Side-chain changes in a minibinder against a Geothrix disks large-associated family protein

A loop phenylalanine is the most distinctive residue of this site on the target, a disks large-associated family protein from Geothrix. Beside it lie strands bearing a histidine, a leucine and several arginines. The binder is an 80-residue minibinder that meets this surface with two helices and the loop between them. All structures and binding effects here are computed, not measured.

Target sequence: MRAMWNATKPPLEWVDPMVRVPKYELHAGDEVLARLSLEPLCRTFATVETAEGRWTFKQTGILATLVHIREAGAGQDLAVFHPGFLGRGLLRFCDGETFQWRRAHHNGGWSFRDKDGRVLLTLRLEPSPPGEPWPRRTRAEVDITAEGRPNPRTPLLTAVGWFLMLLHPL

Starting binder sequence: MSELLKKYKNAYVSSLDNMLDYIKSYGFDNDEARIFYNFAKEDFEELLELLEDEPTEEDKEEMKKELDKYMKKFKKYYEN

1. Q: What is the binding verdict on S15A? A: Unfavorable: weaker binding is predicted. In the starting design, S15 on the binder's first helix rests against that loop phenylalanine, target F85. Alanine removes the hydroxyl, and the variant cannot be placed reliably on the target. The small polar group may help seat the helix against the loop. Serine stays.

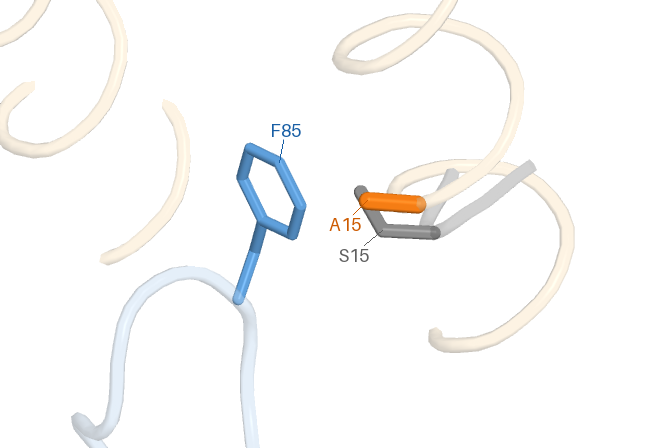
S15A beside target F85, with the old side chain gray, the new one orange and the target blue. In every panel, a dashed line is a polar contact in that particular model; the discussion ignores those that don't recur across predictions.

2. Q: How does Y12F rate as a change to the binder? A: Highly beneficial, most likely: predicted binding is far stronger. Either ring at this first-helix position lies against target F85. Elsewhere, binder Y22 gains a hydrogen bond to the backbone of target P83, binder E32 shifts its packing from target R92 to K115, and binder F36 loses touch with target H82. Dropping the hydroxyl may make the ring easier to bury, though the local contacts do not explain so large a gain. Y12F is carried forward.

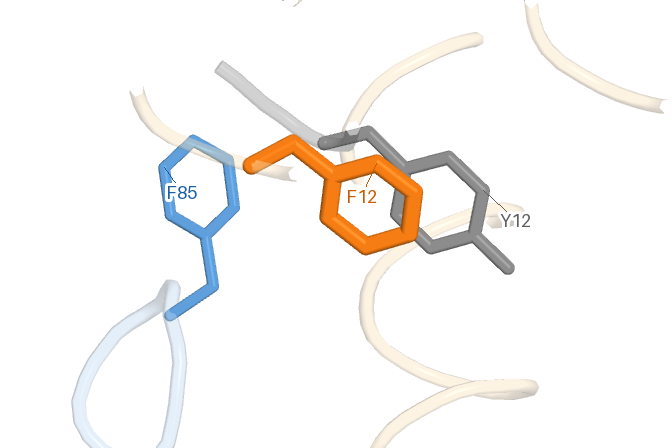
Y12F next to target F85.

3. Q: Does N30K reduce the binder's affinity for the target? A: No, predicted affinity seems steady. Position 30, early in the binder's second helix, makes no lasting target contact as asparagine or lysine, which probably explains why the added charge is tolerated. Binder M19, E32 and D43 pick up packing against target G84, R92 and R88, respectively, without a clear benefit. The change is not kept.

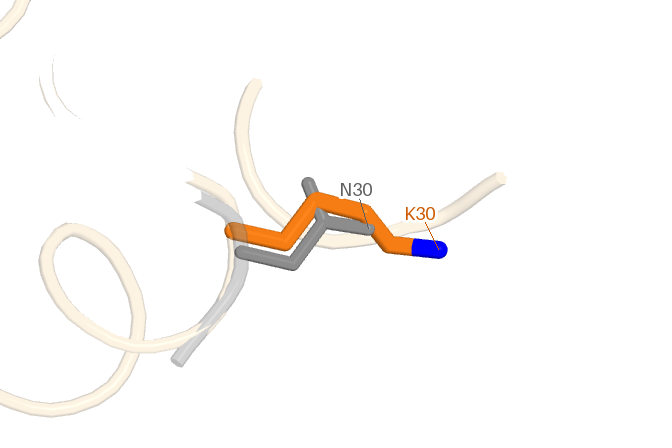
N30K, with no target residue near enough to draw.

4. Q: What happens to binding if we go with E46P? A: It is predicted to get much weaker. E46, on the binder's second helix, touches target L86 and forms salt bridges with target R88 and R103. With proline, no dependable bound arrangement emerges. Losing the negative charge beside these arginines is a likely cause, and proline may also distort the helix. Glutamate stays.

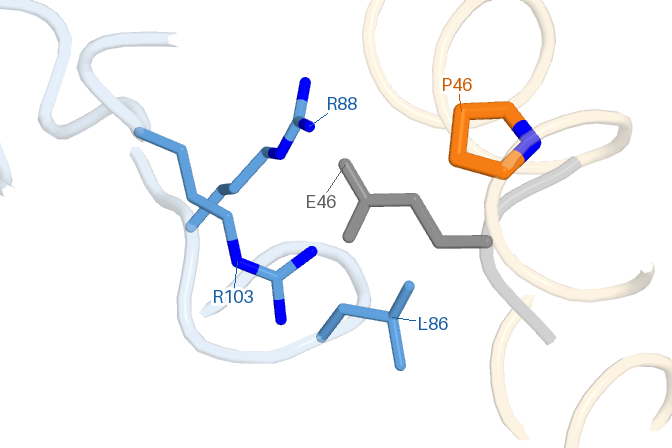
E46P with target L86, R88 and R103.

5. Q: Is the F28W variant a stronger binder than the best design so far? A: No, it is predicted to be far weaker. F28, in the binder's connecting loop, nestles against target H82, L90 and R92. Tryptophan reaches the same residues, but binder E32 no longer packs against target T98 and K115, while binder M19 gains contact with target G84. The bulkier ring may disturb the fit around the loop. Phenylalanine is retained.

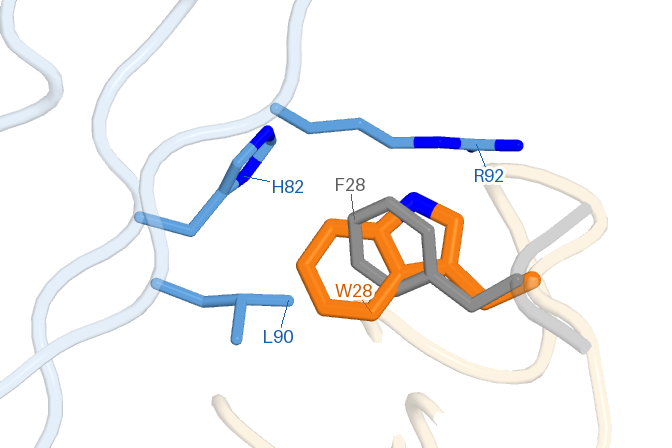
F28W among target H82, L90 and R92.

6. Q: Does E46H make the binder bind the target better? A: No, it is expected to bind far worse. The glutamate's contact with target L86 and salt bridges to R88 and R103 give way to an uncertain placement of the binder. Histidine is mostly uncharged at neutral pH and lacks proline's backbone restriction, so the missing negative charge is the simplest explanation for both results. The variant is set aside.

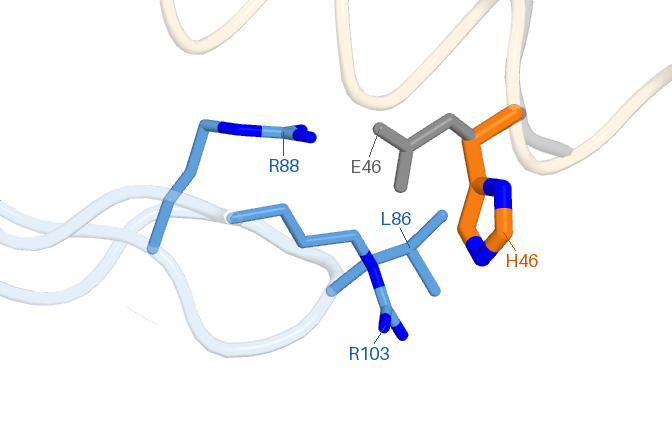
E46H laid onto the earlier design's pose, with target L86, R88 and R103.

7. Q: What is the binding verdict on L47I? A: Unfavorable: modelled binding is weaker. Leucine and isoleucine both reach target F85 from the binder's second helix, and farther off, binder E32 trades packing against target K115 for R92. These contacts do not explain the loss. Isoleucine branches closer to the backbone, which may suit the helix or the neighboring ring less well. Leucine stays.

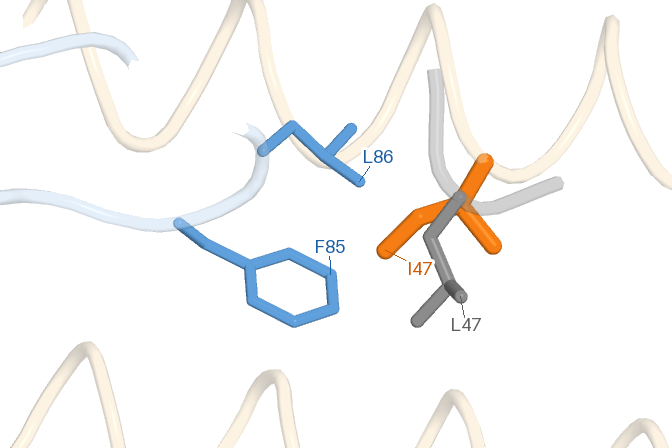
L47I near target F85 and L86.

8. Q: How does I35M rate as a change to the binder? A: Very harmful, most likely: predicted binding falls sharply. I35, on the binder's second helix, sits against target L90 and Q100 in the strands, whereas the methionine variant finds no convincing position on the target. Both side chains are nonpolar, so shape probably matters: compact isoleucine may fill this spot better than a long, flexible chain. Isoleucine is retained.

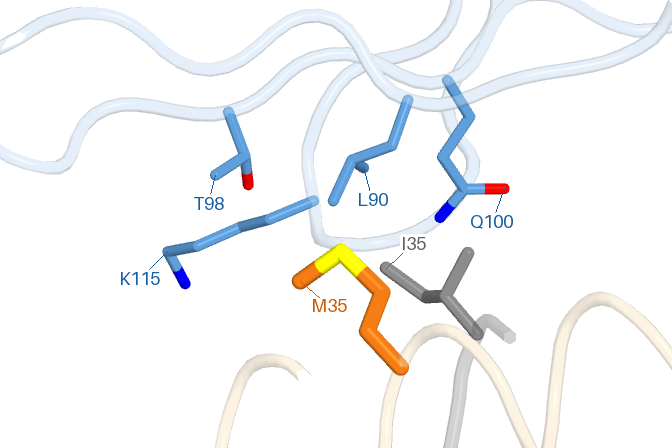
I35M with target L90, T98, Q100 and K115.

9. Q: Does Y22W reduce the binder's affinity for the target? A: No, predicted affinity seems to increase. Y22, on the binder's first helix, contacts target L66, H82 and P83 and hydrogen-bonds to the P83 backbone. Tryptophan gives up that bond, keeps the packing and extends it to target A64. Binder S15 also gains a hydrogen bond to the backbone of target F85, while binder M19 and F36 meet target G84 and H82, respectively. Broader nonpolar coverage appears to outweigh the lost bond. The best design so far now carries Y12F/Y22W.

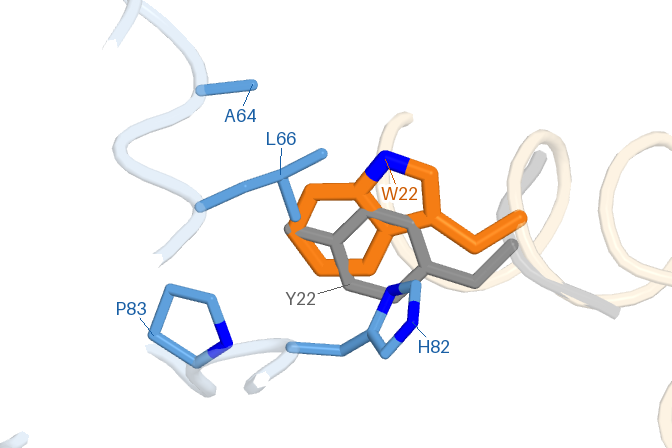
Y22W with target A64, L66, H82 and P83.

10. Q: What happens to binding if we go with D43S? A: Computed binding gets much weaker. D43, on the binder's second helix, lies against target F85, hydrogen-bonds to the backbone of F85 and L86, and forms a salt bridge with R88. Serine keeps the F85 packing and hydrogen-bonds to R88, but loses the backbone bonds and the charge pairing. Binder S15 also loses its bond to target F85, and binder W22 and E32 part from target H82 and K115, respectively. The carboxylate probably anchors the target loop in a way a hydroxyl cannot. Aspartate stays.

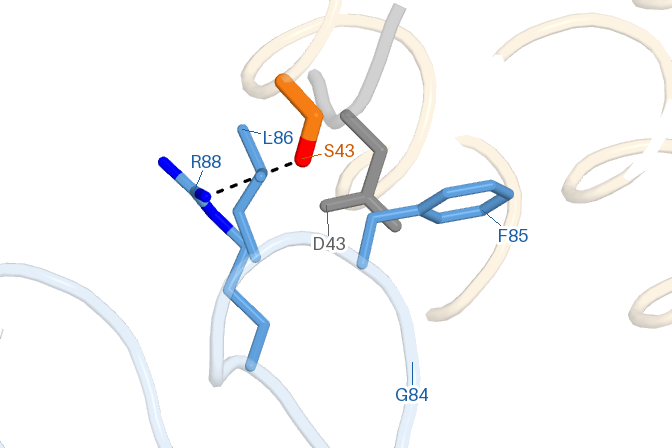
D43S beside target G84, F85, L86 and R88.

11. Q: Is the F28Y variant a stronger binder than the best design so far? A: No, it is modelled as far weaker. Tyrosine keeps the binder loop's contacts with target H82, L90 and R92 and even adds a hydrogen bond to H82. However, binder S15 and D43 lose their bonds to the backbone of target F85 and L86, respectively, and binder E32 leaves target L90. Together with F28W, this suggests that enlarging the phenyl ring unsettles the wider interface. Phenylalanine is retained.

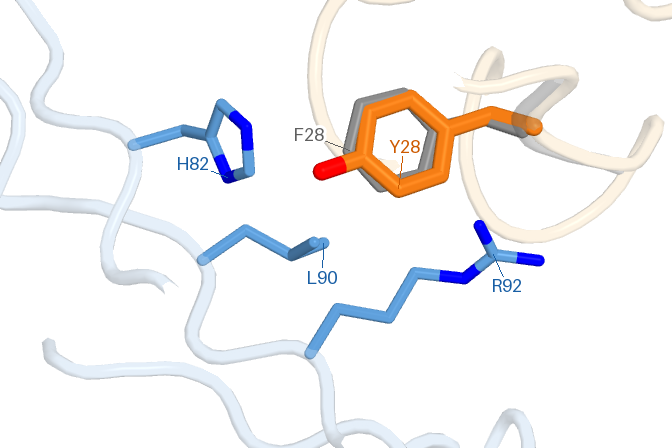
F28Y among target H82, L90 and R92.

12. Q: Does F39Y make the binder bind the target better? A: No, it is predicted to bind worse. F39, on the binder's second helix, covers target R88, G89, L90 and R102. Tyrosine adds a hydrogen bond to the G89 backbone but loses L90. Binder F36 also leaves target H82, and binder D43 loses its bond to the backbone of target L86. Accommodating the hydroxyl may cost more in fit than the new bond repays. The change is not kept.

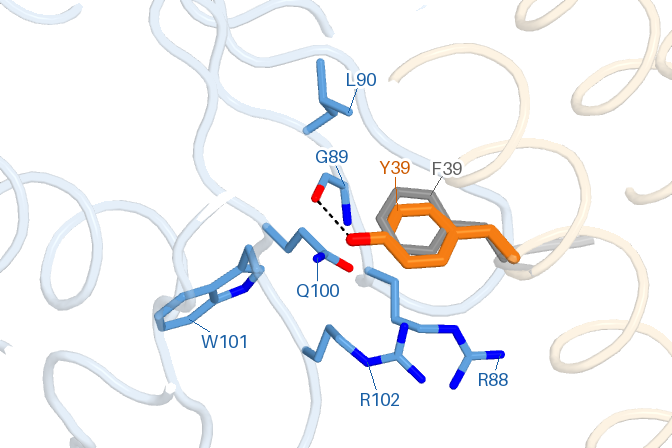
F39Y with target R88, G89, L90, Q100, W101 and R102.

13. Q: What is the binding verdict on Y26E? A: Indifferent: no real change is predicted. Y26, at the end of the binder's first helix, leans on target H82 and hydrogen-bonds through its own backbone to target R92. Glutamate loses the H82 contact but keeps the bond, which needs no particular side chain. The ring may add little, or a negative charge near R92 may offset its loss. Tyrosine stays.

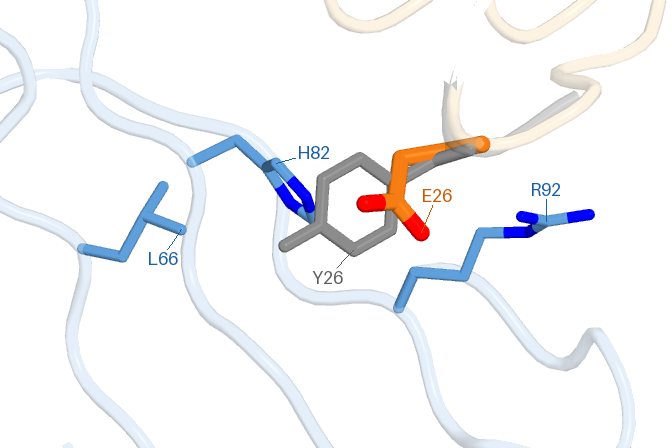
Y26E near target L66, H82 and R92.

14. Q: How does M19T rate as a change to the binder? A: Harmful, most likely: computed binding weakens. M19 reaches from the binder's first helix to target G84, while threonine makes no consistent target contact. New packing by binder D43 against target L86, and by binder E46 against target L86 and R103, does not compensate. Because glycine has no side chain, the binder probably needs a long one to span the gap. Methionine is retained.

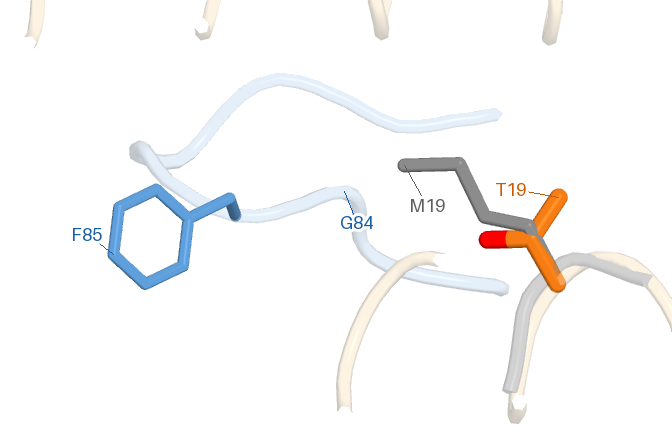
M19T beside target G84 and F85.

15. Q: Does E46Y reduce the binder's affinity for the target? A: Yes, predicted affinity seems to decrease greatly. In the best design so far, binder E46 forms salt bridges with target R88 and R103, and the tyrosine variant yields no trustworthy complex. An aromatic ring can stack on arginine, but like proline and histidine, tyrosine lacks the negative charge this position appears to need. Glutamate stays.

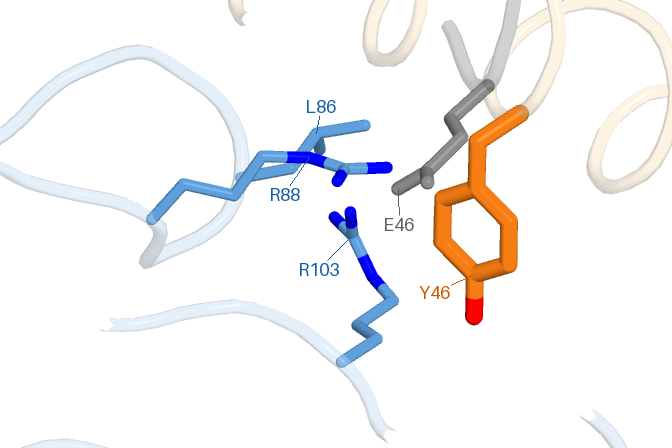
E46Y with target L86, R88 and R103.

The best design overall is Y12F/Y22W, which is predicted to bind far better than the starting design and has a confidently modelled interface.

Final binder sequence: MSELLKKYKNAFVSSLDNMLDWIKSYGFDNDEARIFYNFAKEDFEELLELLEDEPTEEDKEEMKKELDKYMKKFKKYYEN

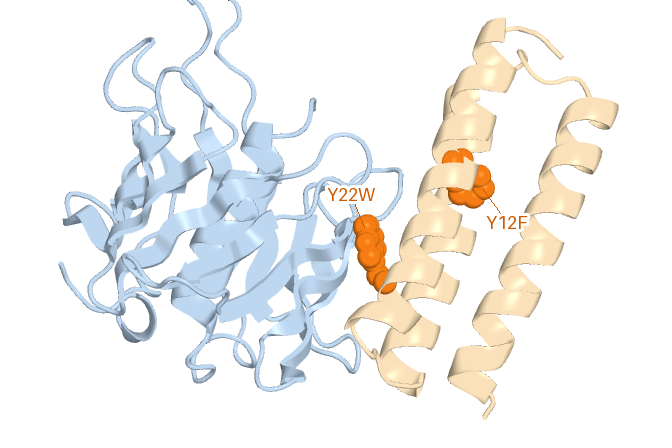
The whole final complex, with the target pale blue, the binder pale orange and the side chains changed by Y12F/Y22W as orange spheres.

The predictions favor a binder that surrounds the target's F85 loop with nonpolar side chains and hydrogen-bonds to its backbone. On the binder, that means phenylalanine at 12, serine at 15, a long methionine at 19 and leucine at 47, with tryptophan at 22 spreading toward target A64 and L66. They also favor acidic residues facing the target's arginines: binder D43 for target R88 and the loop backbone, and binder E46 for target R88 and R103. Around target L90, they favor the particular shapes of binder F28, I35 and F39.

Binder positions 26 and 30 each tolerate the charged replacement tried. The predictions argue against removing the negative charge at 43 or 46, shortening 15 or 19, altering the branching at 35 or 47, and enlarging the rings at 28 or 39, even when that adds a hydrogen bond.